Designing an antibody Fv against a metal-transporting ATPase

The site on this cadmium, zinc and cobalt-transporting ATPase from Bacillota poses a problem in polar recognition. It consists largely of strands and loops bearing charges, amides and hydroxyls, with modest hydrophobic footholds such as a neighbouring phenylalanine and methionine. A binder covering such a surface has to replace the hydrogen bonds that those polar groups would otherwise make with water.

Target sequence: MKKRFILEGIECANCAAKMENAINKLDGVKEATVNFMTQKLVIEGEDEKMPIIVQEAEKIVKDIESHVVMKKA

Starting Fv: VH: EVQLVESGGGLVQPGGSLRLSCAASGFTFSSYFMNWVRQAPGKGLEWVGQIRRETDSYTTHYAESVKGRFTISRDDSKNSLYLQMNSLKTEDTAVYYCARLDQLYDSLDYWGQGTTVTVSS VL: DIVMTQTPLSLSVTPGQPASISCKSSQSLQTEYKAGTFNWVLQKPGQSPQRLIYEVSNRSSGVPDRFSGSGSGTDFTLKISRVEAEDVGVYYCMQLLEPPTFGQGTKLEIK

A model of the two together, with the target as the first chain:
């Protein structure tokens, strides 16, 4: 399944790349993309693991840029 | 209907400055990222930069070719987008368009009519 | 930066005949989402650019169904099944990753 989010407040292109890389390493993630220009996060992953994937992705986003708010698109 | 109208173009010498405006109507301007795109005479389109919205602290991003010389700003109370161009070069000669980001479909969905900037001795 | 390379740069088409424009990206738009940032823009004579196709294949409102887009990875195509006089202009491909970049444009003329 795919989930889409807005990364409100993201300011740093390098931070966007770090978020993308870290989220791609999460268990059950097939593919994750952070588009800095549109501030969108798209995660494709295993249906059963998606709730945990989303929680871990939000933690990763906060750990890298603490002011960023991850909202459902 | 969505409308974007640029103004402020003109003739300027190298090293000079110019400020462009883009008046927006027909949509909630404050909710959108806005972009500047330019087109040199007889050439294609080149992205210049982007300004975000209030929830992003109005952060800006620029093409390398203009970074440090151009500044994008906006006034949401006036539905207006601005481009301050400093240290202008002959290579900056172009028609300048403002364009709205469609964040849902990752594209520039509406464009203005453009305003012409000529940088010449 | 991702370089977008269009071919041909100029096209002269008899009304009612098909046209095809190719756009190649210098880097693969590998994910479905990254490919979805690929779009086509049309600039008619004396007019500003307008969104034509978004997300590779979706027509913008008011765009006739004779326009179709396709592609993935590095290779994208815009097709016009039956060219009409109103289709004249310059067609640009673009991608909306960082930084956004455009193809050189393809000028479509009637002959």
């Amino acid at each position: 399944m795919k989930k889409r989010f807005i990364l409100e407040g993201i300011e740093c292109a390098n931070c966007a790349a770090k978020m993308e890389n870290a989220i791609n390493k999460l268990d059950g993630v097939k593919e994750a993309t952070v588009n800095f220009m549109t501030q969108k996060l798209v995660i494709e992953g295993e249906d059963e693991k998606m709730p945990i994937i989303v929680q871990e992705a939000e933690k990763i986003v906060k750990d890298i840029e603490s002011h960023v708010v991850m909202k459902k698109a | 209907e969505v409308q974007l109208v640029e103004s402020g173009g003109g003739l300027v010498q190298p090293g000079g400055s110019l400020r462009l405006s883009c008046a927006a109507s027909g949509f909630t301007f404050s909710s959108y990222f806005m972009n500047w795109v330019r087109q040199a005479p007889g050439k294609g389109l080149e992205w210049v930069g982007q300004i975000r919205r209030e929830t992003d602290s109005y952060t800006t991003h620029y093409a390398e070719s203009v970074k440090g010389r151009f500044t994008i700003s906006r006034d949401d109370s006036k539905n207006s987008l601005y481009l301050q161009m400093n240290s202008l070069k002959t290579e900056d000669t172009a028609v300048y368009y403002c364009a709205r980001l469609d964040q849902l479909y990752d594209s520039l969905d509406y464009w203005g009519q453009g305003t012409t900037v000529t940088v010449s001795s | 930066d991702i370089v977008m390379t269009q071919t041909p740069l100029s096209l002269s088409v008899t009304p009612g005949q098909p046209a095809s424009i190719s756009c190649k990206s210098s880097q693969s738009l590998q994910t479905e989402y990254k490919a979805g940032t690929f779009n086509w823009v049309l600039q008619k004579p004396g007019q500003s650019p307008q969104r034509l196709i978004y997300e590779v294949s979706n027509r913008s409102s008011g765009v006739p169904d004779r326009f179709s887009g396709s592609g993935s990875g590095t290779d994208f195509t815009l097709k016009i099944s039956r060219v009409e006089a109103e289709d004249v202009g310059v067609y640009y491909c673009m991608q909306l990753l960082e930084p956004p970049t455009f193809g050189q444009g393809t000028k479509l003329e009637i002959k």

All structures and effects on binding described here come from computational prediction, not from laboratory measurement. Residues are numbered sequentially along each chain, without an antibody numbering scheme. Binder residues are labelled heavy or light, and all others belong to the target.

At the start, heavy CDR-H2 holds the backbone of the target loops at Gly9, Ile10, Phe36 and Met37, while CDR-H3 meets Thr38, Gln39 and Lys40. Light CDR-L1 lies across the strands around Thr33, and CDR-L3 sits against Asn35 and Met37. Each step mutates the template, meaning the best design so far, and is judged against it.

1. Basically, heavy D106E with light T31N pushes predicted binding sharply upward. In CDR-H3, the aspartate already bonds to Thr38 and pairs with Lys40. Glutamate keeps both, packs against Lys40 and adds a hydrogen bond to Asn35, plausibly thanks to its extra methylene. In CDR-L1, the asparagine bonds to Glu31 where the threonine bonded to Thr33, and nearby light Tyr33 trades its bond to Asn35 for one to Glu44. The credit cannot be divided here, and both mutations enter the template.

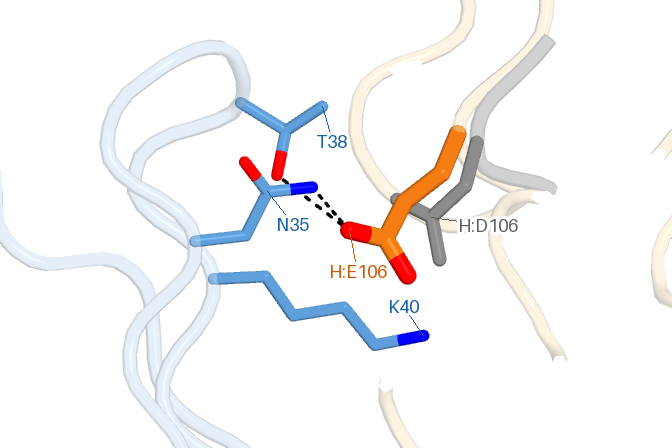
Heavy D106E, with the old side chain in gray, the new one in orange, and target Asn35, Thr38 and Lys40 in blue. The close-ups each come from a single predicted structure, whose polar contacts are dashed; a bond that most other predictions lack is treated as absent in the text.

2. The modelled interface after heavy T55V with light Y33H is plausibly more stable. In CDR-H2, valine gives up the threonine's hydrogen bond to Glu8 but still rests against it. In CDR-L1, histidine keeps the tyrosine's packing with Lys2, Thr33 and Val42 while letting go of Glu31 and Glu44. Heavy Phe33 gains contact with Thr38, but these mostly subtractive changes do not explain the improvement. Both mutations are carried forward.

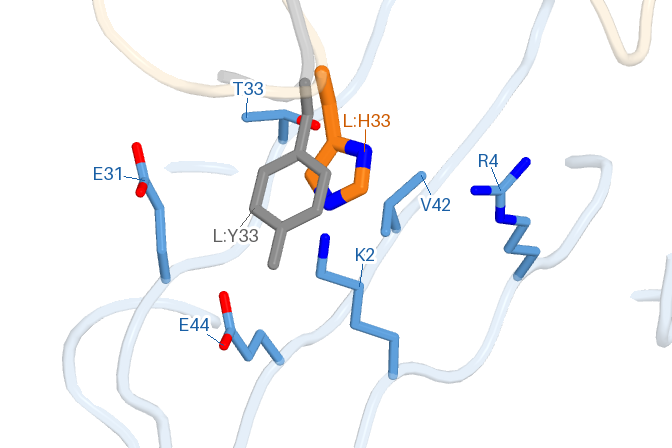
Light Y33H among target Lys2, Glu31, Thr33, Val42 and Glu44.

3. Predicted affinity after heavy F33W/E106D is greatly reduced. The variant cannot be placed reliably on the target, so we have only the old contacts to go on. The CDR-H1 phenylalanine lies against Thr38 and Gln39, where an indole may be too bulky, and shortening the glutamate could cost its reach to Asn35. The template stays.

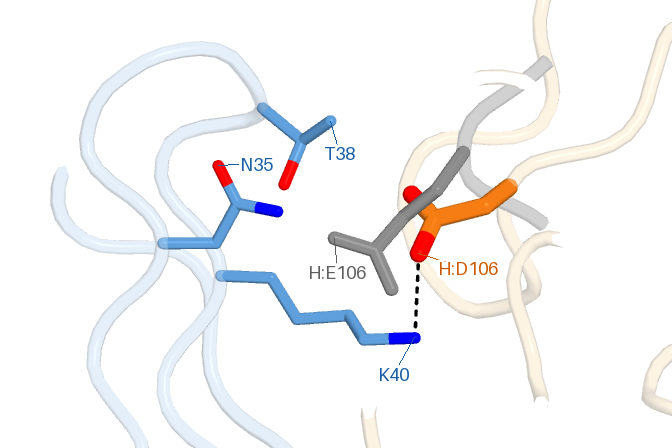
Heavy E106D beside target Asn35, Thr38 and Lys40.

4. Heavy R52I/E106H, applied to the template, is expected to yield a much looser binder. Again no trustworthy arrangement emerges. Isoleucine cannot supply the hydrogen bonds that the CDR-H2 arginine donates to the backbone of Ile10 and Phe36, and histidine has no negative charge to offer Lys40. Either loss could be responsible, and neither mutation is kept.

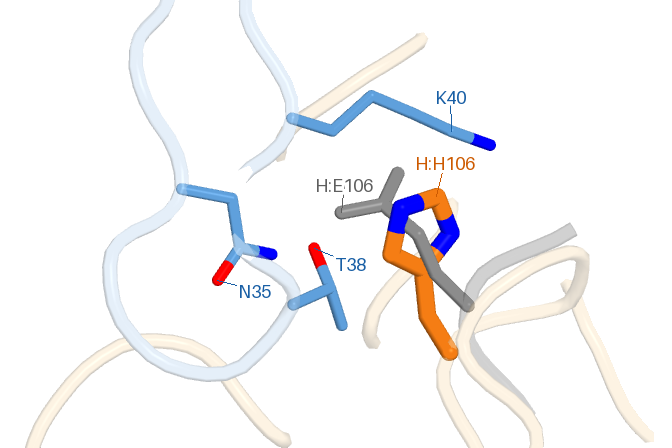
Heavy E106H with target Asn35, Thr38 and Lys40.

5. When heavy R52S/L101K is modelled, the complex is strongly destabilized. Its geometry is too uncertain to read new contacts from. Serine is probably too short to bridge the target loops as arginine does, while lysine puts a charge where the CDR-H3 leucine packs against Thr38. The pair is dropped.

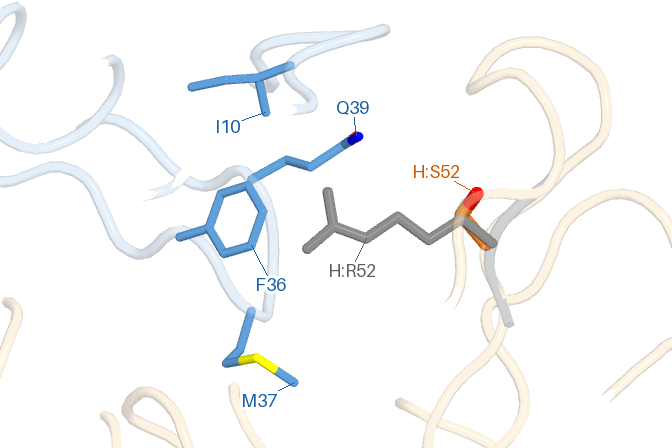
Heavy R52S, laid onto the template's pose, near target Ile10, Phe36, Met37 and Gln39.

6. Predicted binding with heavy F33Y/V55A worsens markedly. Tyrosine gains a hydrogen bond to Gln39 but loses the phenylalanine's packing with Thr38, and alanine only grazes Glu8, which valine covered. A new hydrogen bond need not pay for lost packing, since its partners must first shed water, and that may be the case here. The template is unchanged.

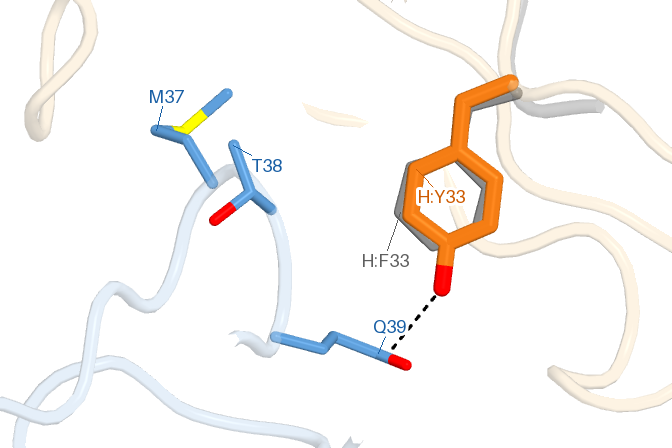
Heavy F33Y next to target Met37, Thr38 and Gln39.

7. Light L97S/E98L moves computed binding essentially nowhere. Both positions are in CDR-L3. Serine loosens the contact that the old leucine made with Asn35, while the new leucine lies against Phe36 and Met37 just as the glutamate did. That contact seems to depend on the side chain's carbons more than on its charge. Neither mutation is adopted.

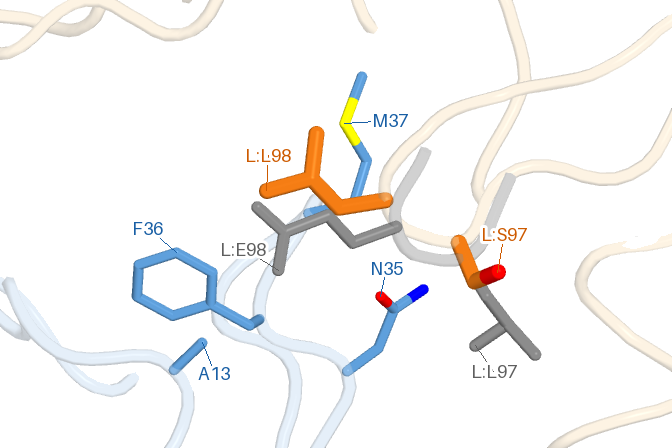
Light L97S/E98L with target Ala13, Asn35, Phe36 and Met37.

8. After heavy F33L/D102N with light A35E, the predicted interface is plausibly more stable. Leucine only brushes Met37 and Gln39, whereas the phenylalanine packed against Thr38 and Gln39. The other mutated positions, in CDR-H3 and CDR-L1, make no persistent target contact before or after. The gains appear elsewhere: heavy Arg52 packs against Gln39, heavy Gln103 against Ile6, and light His33 bonds to Glu44. This suggests an indirect effect on how the loops settle, with no single mutation identifiable as the cause. All three join the template.

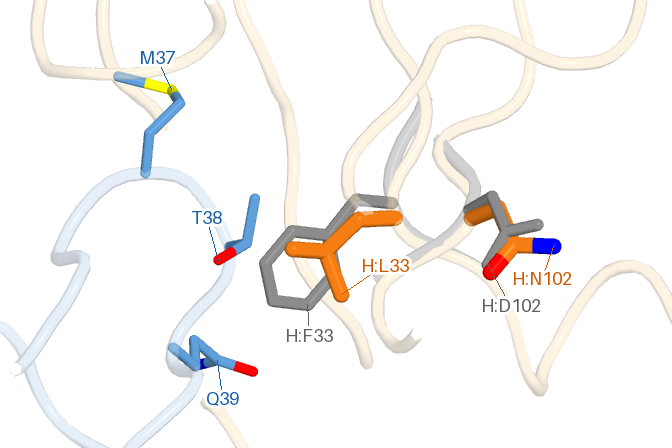
Heavy F33L/D102N with target Met37, Thr38 and Gln39.

9. Expected affinity after heavy D56L with light E32D is much reduced. The CDR-H2 aspartate hydrogen-bonds to the Gly9 backbone and to Gln39, tying together separate stretches of the target. Leucine lies against Glu8 and Gly9 but can make neither bond. Meanwhile the shorter acid in CDR-L1 loses the salt bridge to Lys2. Nonpolar contact appears a poor exchange for these polar links, and the template stands.

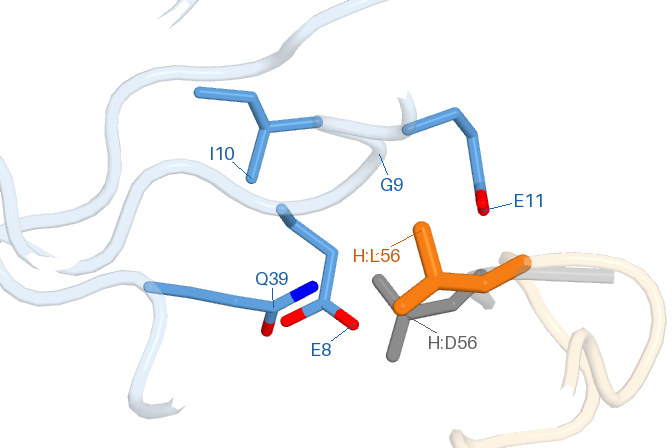
Heavy D56L beside target Glu8, Gly9, Ile10, Glu11 and Gln39.

10. Heavy R52S/Q103Y yields what is predicted to be a far looser binder. Serine forfeits the arginine's bonds to the Ile10 and Phe36 backbone and scarcely reaches Gln39. In CDR-H3, tyrosine keeps contact with Ile6 and adds Ala73, but loses the glutamine's bonds to the Thr38 backbone and to Gln39. Heavy Arg53 picks up a bond to Gln39, apparently without making up the difference. Both mutations are discarded.

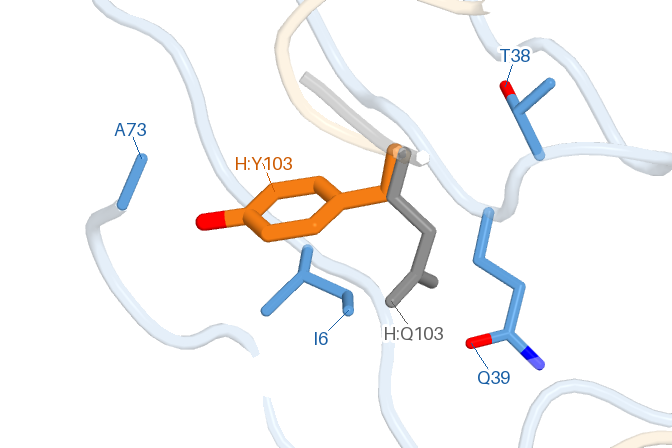
Heavy Q103Y with target Ile6, Thr38, Gln39 and Ala73.

11. Modelling heavy Q103T with light P100I leaves the complex greatly destabilized. Threonine retains the bond to the Thr38 backbone and meets Lys40, but no longer reaches Gln39 or Ile6. In CDR-L3, isoleucine sits against Met37 as proline did, though removing the ring may alter the loop. The heavy Arg53 salt bridge to Glu8 and that of heavy Glu106 to Lys40 also disappear, which suggests a wider disturbance. The template is retained.

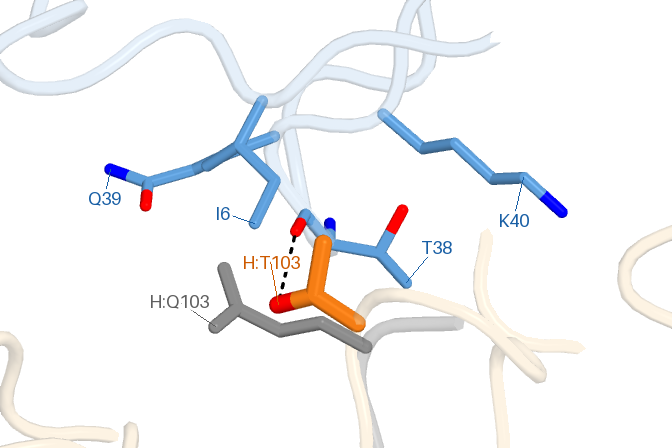
Heavy Q103T among target Ile6, Thr38, Gln39 and Lys40.

12. Computed binding with light N31S/E32K holds. Serine hydrogen-bonds to Glu31, where asparagine only packed, and light His33 gains a bond to it too. Lysine gives up the salt bridge to Lys2, but also removes an acid from the vicinity of Glu44, so these effects may cancel. The Lys2 bridge thus looks replaceable, which points to heavy D56L as the likelier source of the loss in step 9. Nothing is carried forward.

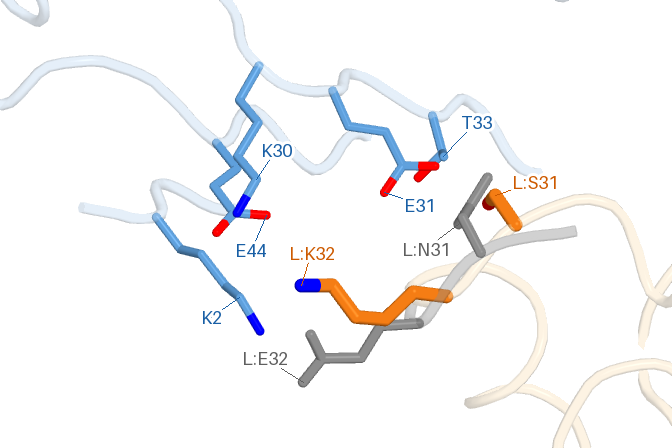
Light N31S/E32K with target Lys2, Lys30, Glu31, Thr33 and Glu44.

13. Heavy V55K/Q103H with light E32W pushes predicted binding steeply downward. Lysine forms a salt bridge with Glu8 but also approaches the like charge of Lys71. Histidine stays against Ile6 without the glutamine's bonds to Thr38 and Gln39, and tryptophan replaces the Lys2 bridge with glancing contacts. The lost glutamine bonds echo step 10, although any of the three mutations could contribute. None is kept.

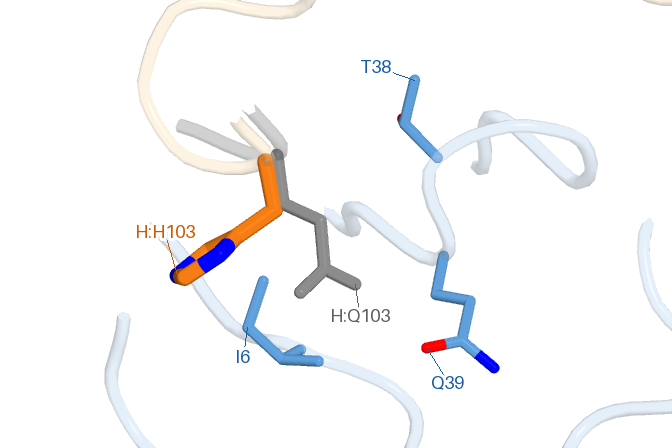
Heavy Q103H near target Ile6, Thr38 and Gln39.

14. The computed interface after heavy V55T with light N31Y/K34H is plausibly less stable. Threonine only skims Glu8 and Gly9, where valine packed against Glu8. In CDR-L1, tyrosine extends the asparagine's contact with Glu31 to Thr33, while histidine meets Val42 and abandons the lysine's Thr33 contact and salt bridge to Glu20. With gains and losses in both chains, no single cause stands out. The template remains.

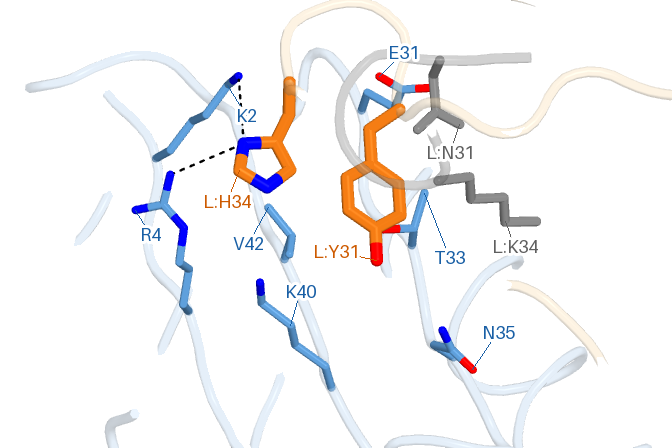
Light N31Y/K34H, with the old binder laid onto the new pose, near target Glu31, Thr33 and Val42.

15. Modelled affinity after heavy Q103T with light L97T is reduced. The CDR-L3 position has only marginal contact with Asn35 and Met37 either way. In CDR-H3, threonine keeps Ile6 this time but makes neither of the glutamine's hydrogen bonds, and heavy Arg53 again leaves its Glu8 salt bridge and bonds to Gln39. Every replacement of heavy Gln103 so far loses that position's bond to Gln39, making this a reasonable suspect. The pair is set aside.

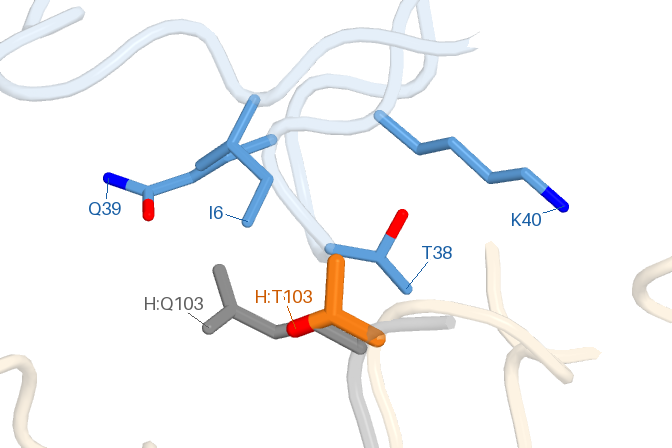
Heavy Q103T beside target Ile6, Thr38, Gln39 and Lys40.

16. Light K34H/T37L/E55D, applied to the template, yields a looser binder in the prediction. Histidine loses the lysine's contacts with Glu20 and Thr33 and finds no lasting substitute. Leucine, like the threonine before it, hardly meets Asn35, and the shortened CDR-L2 acid loses a faint contact with Lys40. Light His33 also comes away from Thr33 and Val42, so CDR-L1 may be seated less well. The template is kept.

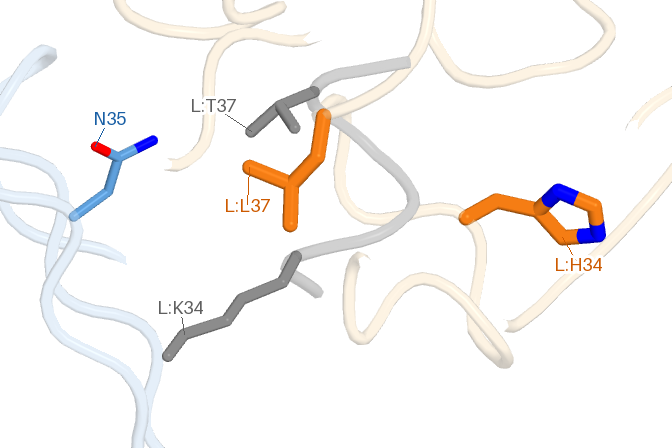
Light K34H/T37L, with the old binder laid onto the new pose, near target Asn35.

17. When heavy L33I with light K34N is modelled, the stability of the complex is essentially unaffected. Isoleucine, like leucine, touches Gln39 only lightly, and heavy Gln50 gains packing with Met37. Asparagine loses the lysine's contacts with both Glu20 and Thr33. Unless the heavy-chain change compensates, the Glu20 salt bridge is worth little, so its loss alone is a weak explanation for steps 14 and 16. Neither mutation is taken up.

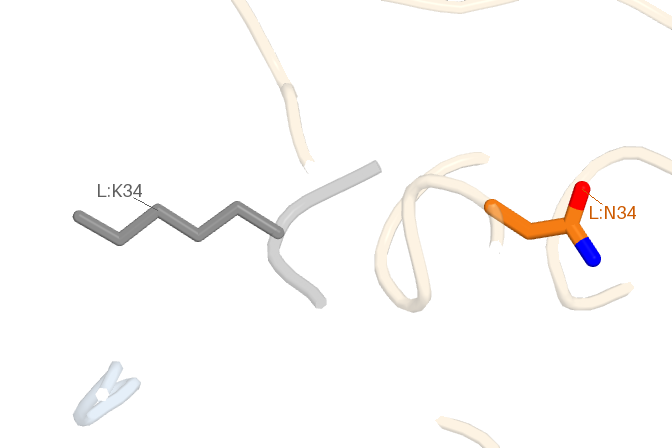
Light K34N, with the old binder laid onto the new pose and no target residue close enough to draw.

18. Predicted binding with heavy L33F/E106D worsens greatly. Both mutations restore starting residues. Phenylalanine regains its packing with Thr38 and Gln39, but heavy Arg52 and heavy Gln103 lose their contacts with Gln39, as though the ring competes for it. Aspartate keeps the Thr38 bond and the Lys40 salt bridge, yet loses the glutamate's packing and its bond to Asn35. This agrees with steps 1 and 8, though it isolates neither mutation, and the template stays.

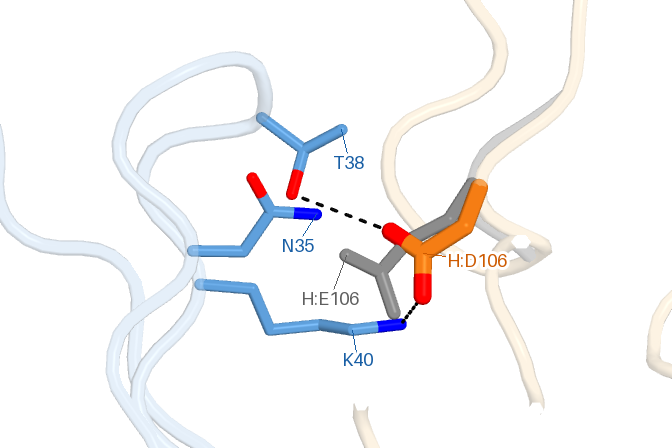
Heavy E106D with target Asn35, Thr38 and Lys40.

The best design overall is the template from step 8, carrying heavy F33L/T55V/D102N/D106E and light T31N/Y33H/A35E. It is predicted to bind far better than the starting Fv, and its interface is modelled with confidence.

Final Fv: VH: EVQLVESGGGLVQPGGSLRLSCAASGFTFSSYLMNWVRQAPGKGLEWVGQIRREVDSYTTHYAESVKGRFTISRDDSKNSLYLQMNSLKTEDTAVYYCARLNQLYESLDYWGQGTTVTVSS VL: DIVMTQTPLSLSVTPGQPASISCKSSQSLQNEHKEGTFNWVLQKPGQSPQRLIYEVSNRSSGVPDRFSGSGSGTDFTLKISRVEAEDVGVYYCMQLLEPPTFGQGTKLEIK

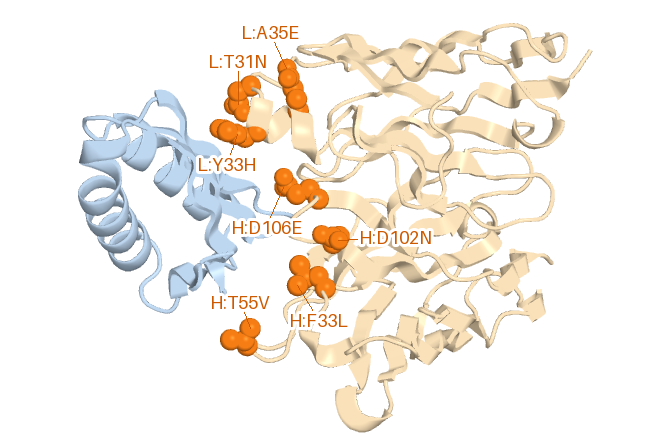
The whole final complex, with the target in pale blue, the binder in pale orange and the side chains that differ from the start as orange spheres.

What the predictions favor against this target is a set of heavy-chain polar side chains with enough reach to meet its backbone and the stretch from Asn35 to Lys40. Heavy Arg52 donates to the backbone of Ile10 and Phe36, heavy Asp56 links Gly9 with Gln39, and heavy Gln103 bonds to Thr38 and Gln39. Heavy Glu106 spans Asn35, Thr38 and Lys40, which aspartate does only in part. Since mutations always come in groups here, each of these preferences is an inference.

Around that core, the predictions favor a medium aliphatic side chain at heavy 33, valine against Glu8 at heavy 55, and histidine lying across the strands at light 33. Met37 is best left enclosed by heavy Trp47, light Pro100 and the side chain at light 98. There is more latitude at light 31, 32, 34, 97 and 98, each of which accepts at least one substitute in a design with little predicted change. The things to avoid are an aromatic ring at heavy 33, shortening or neutralizing the core side chains, and trading their hydrogen bonds for hydrophobic bulk or a peripheral salt bridge.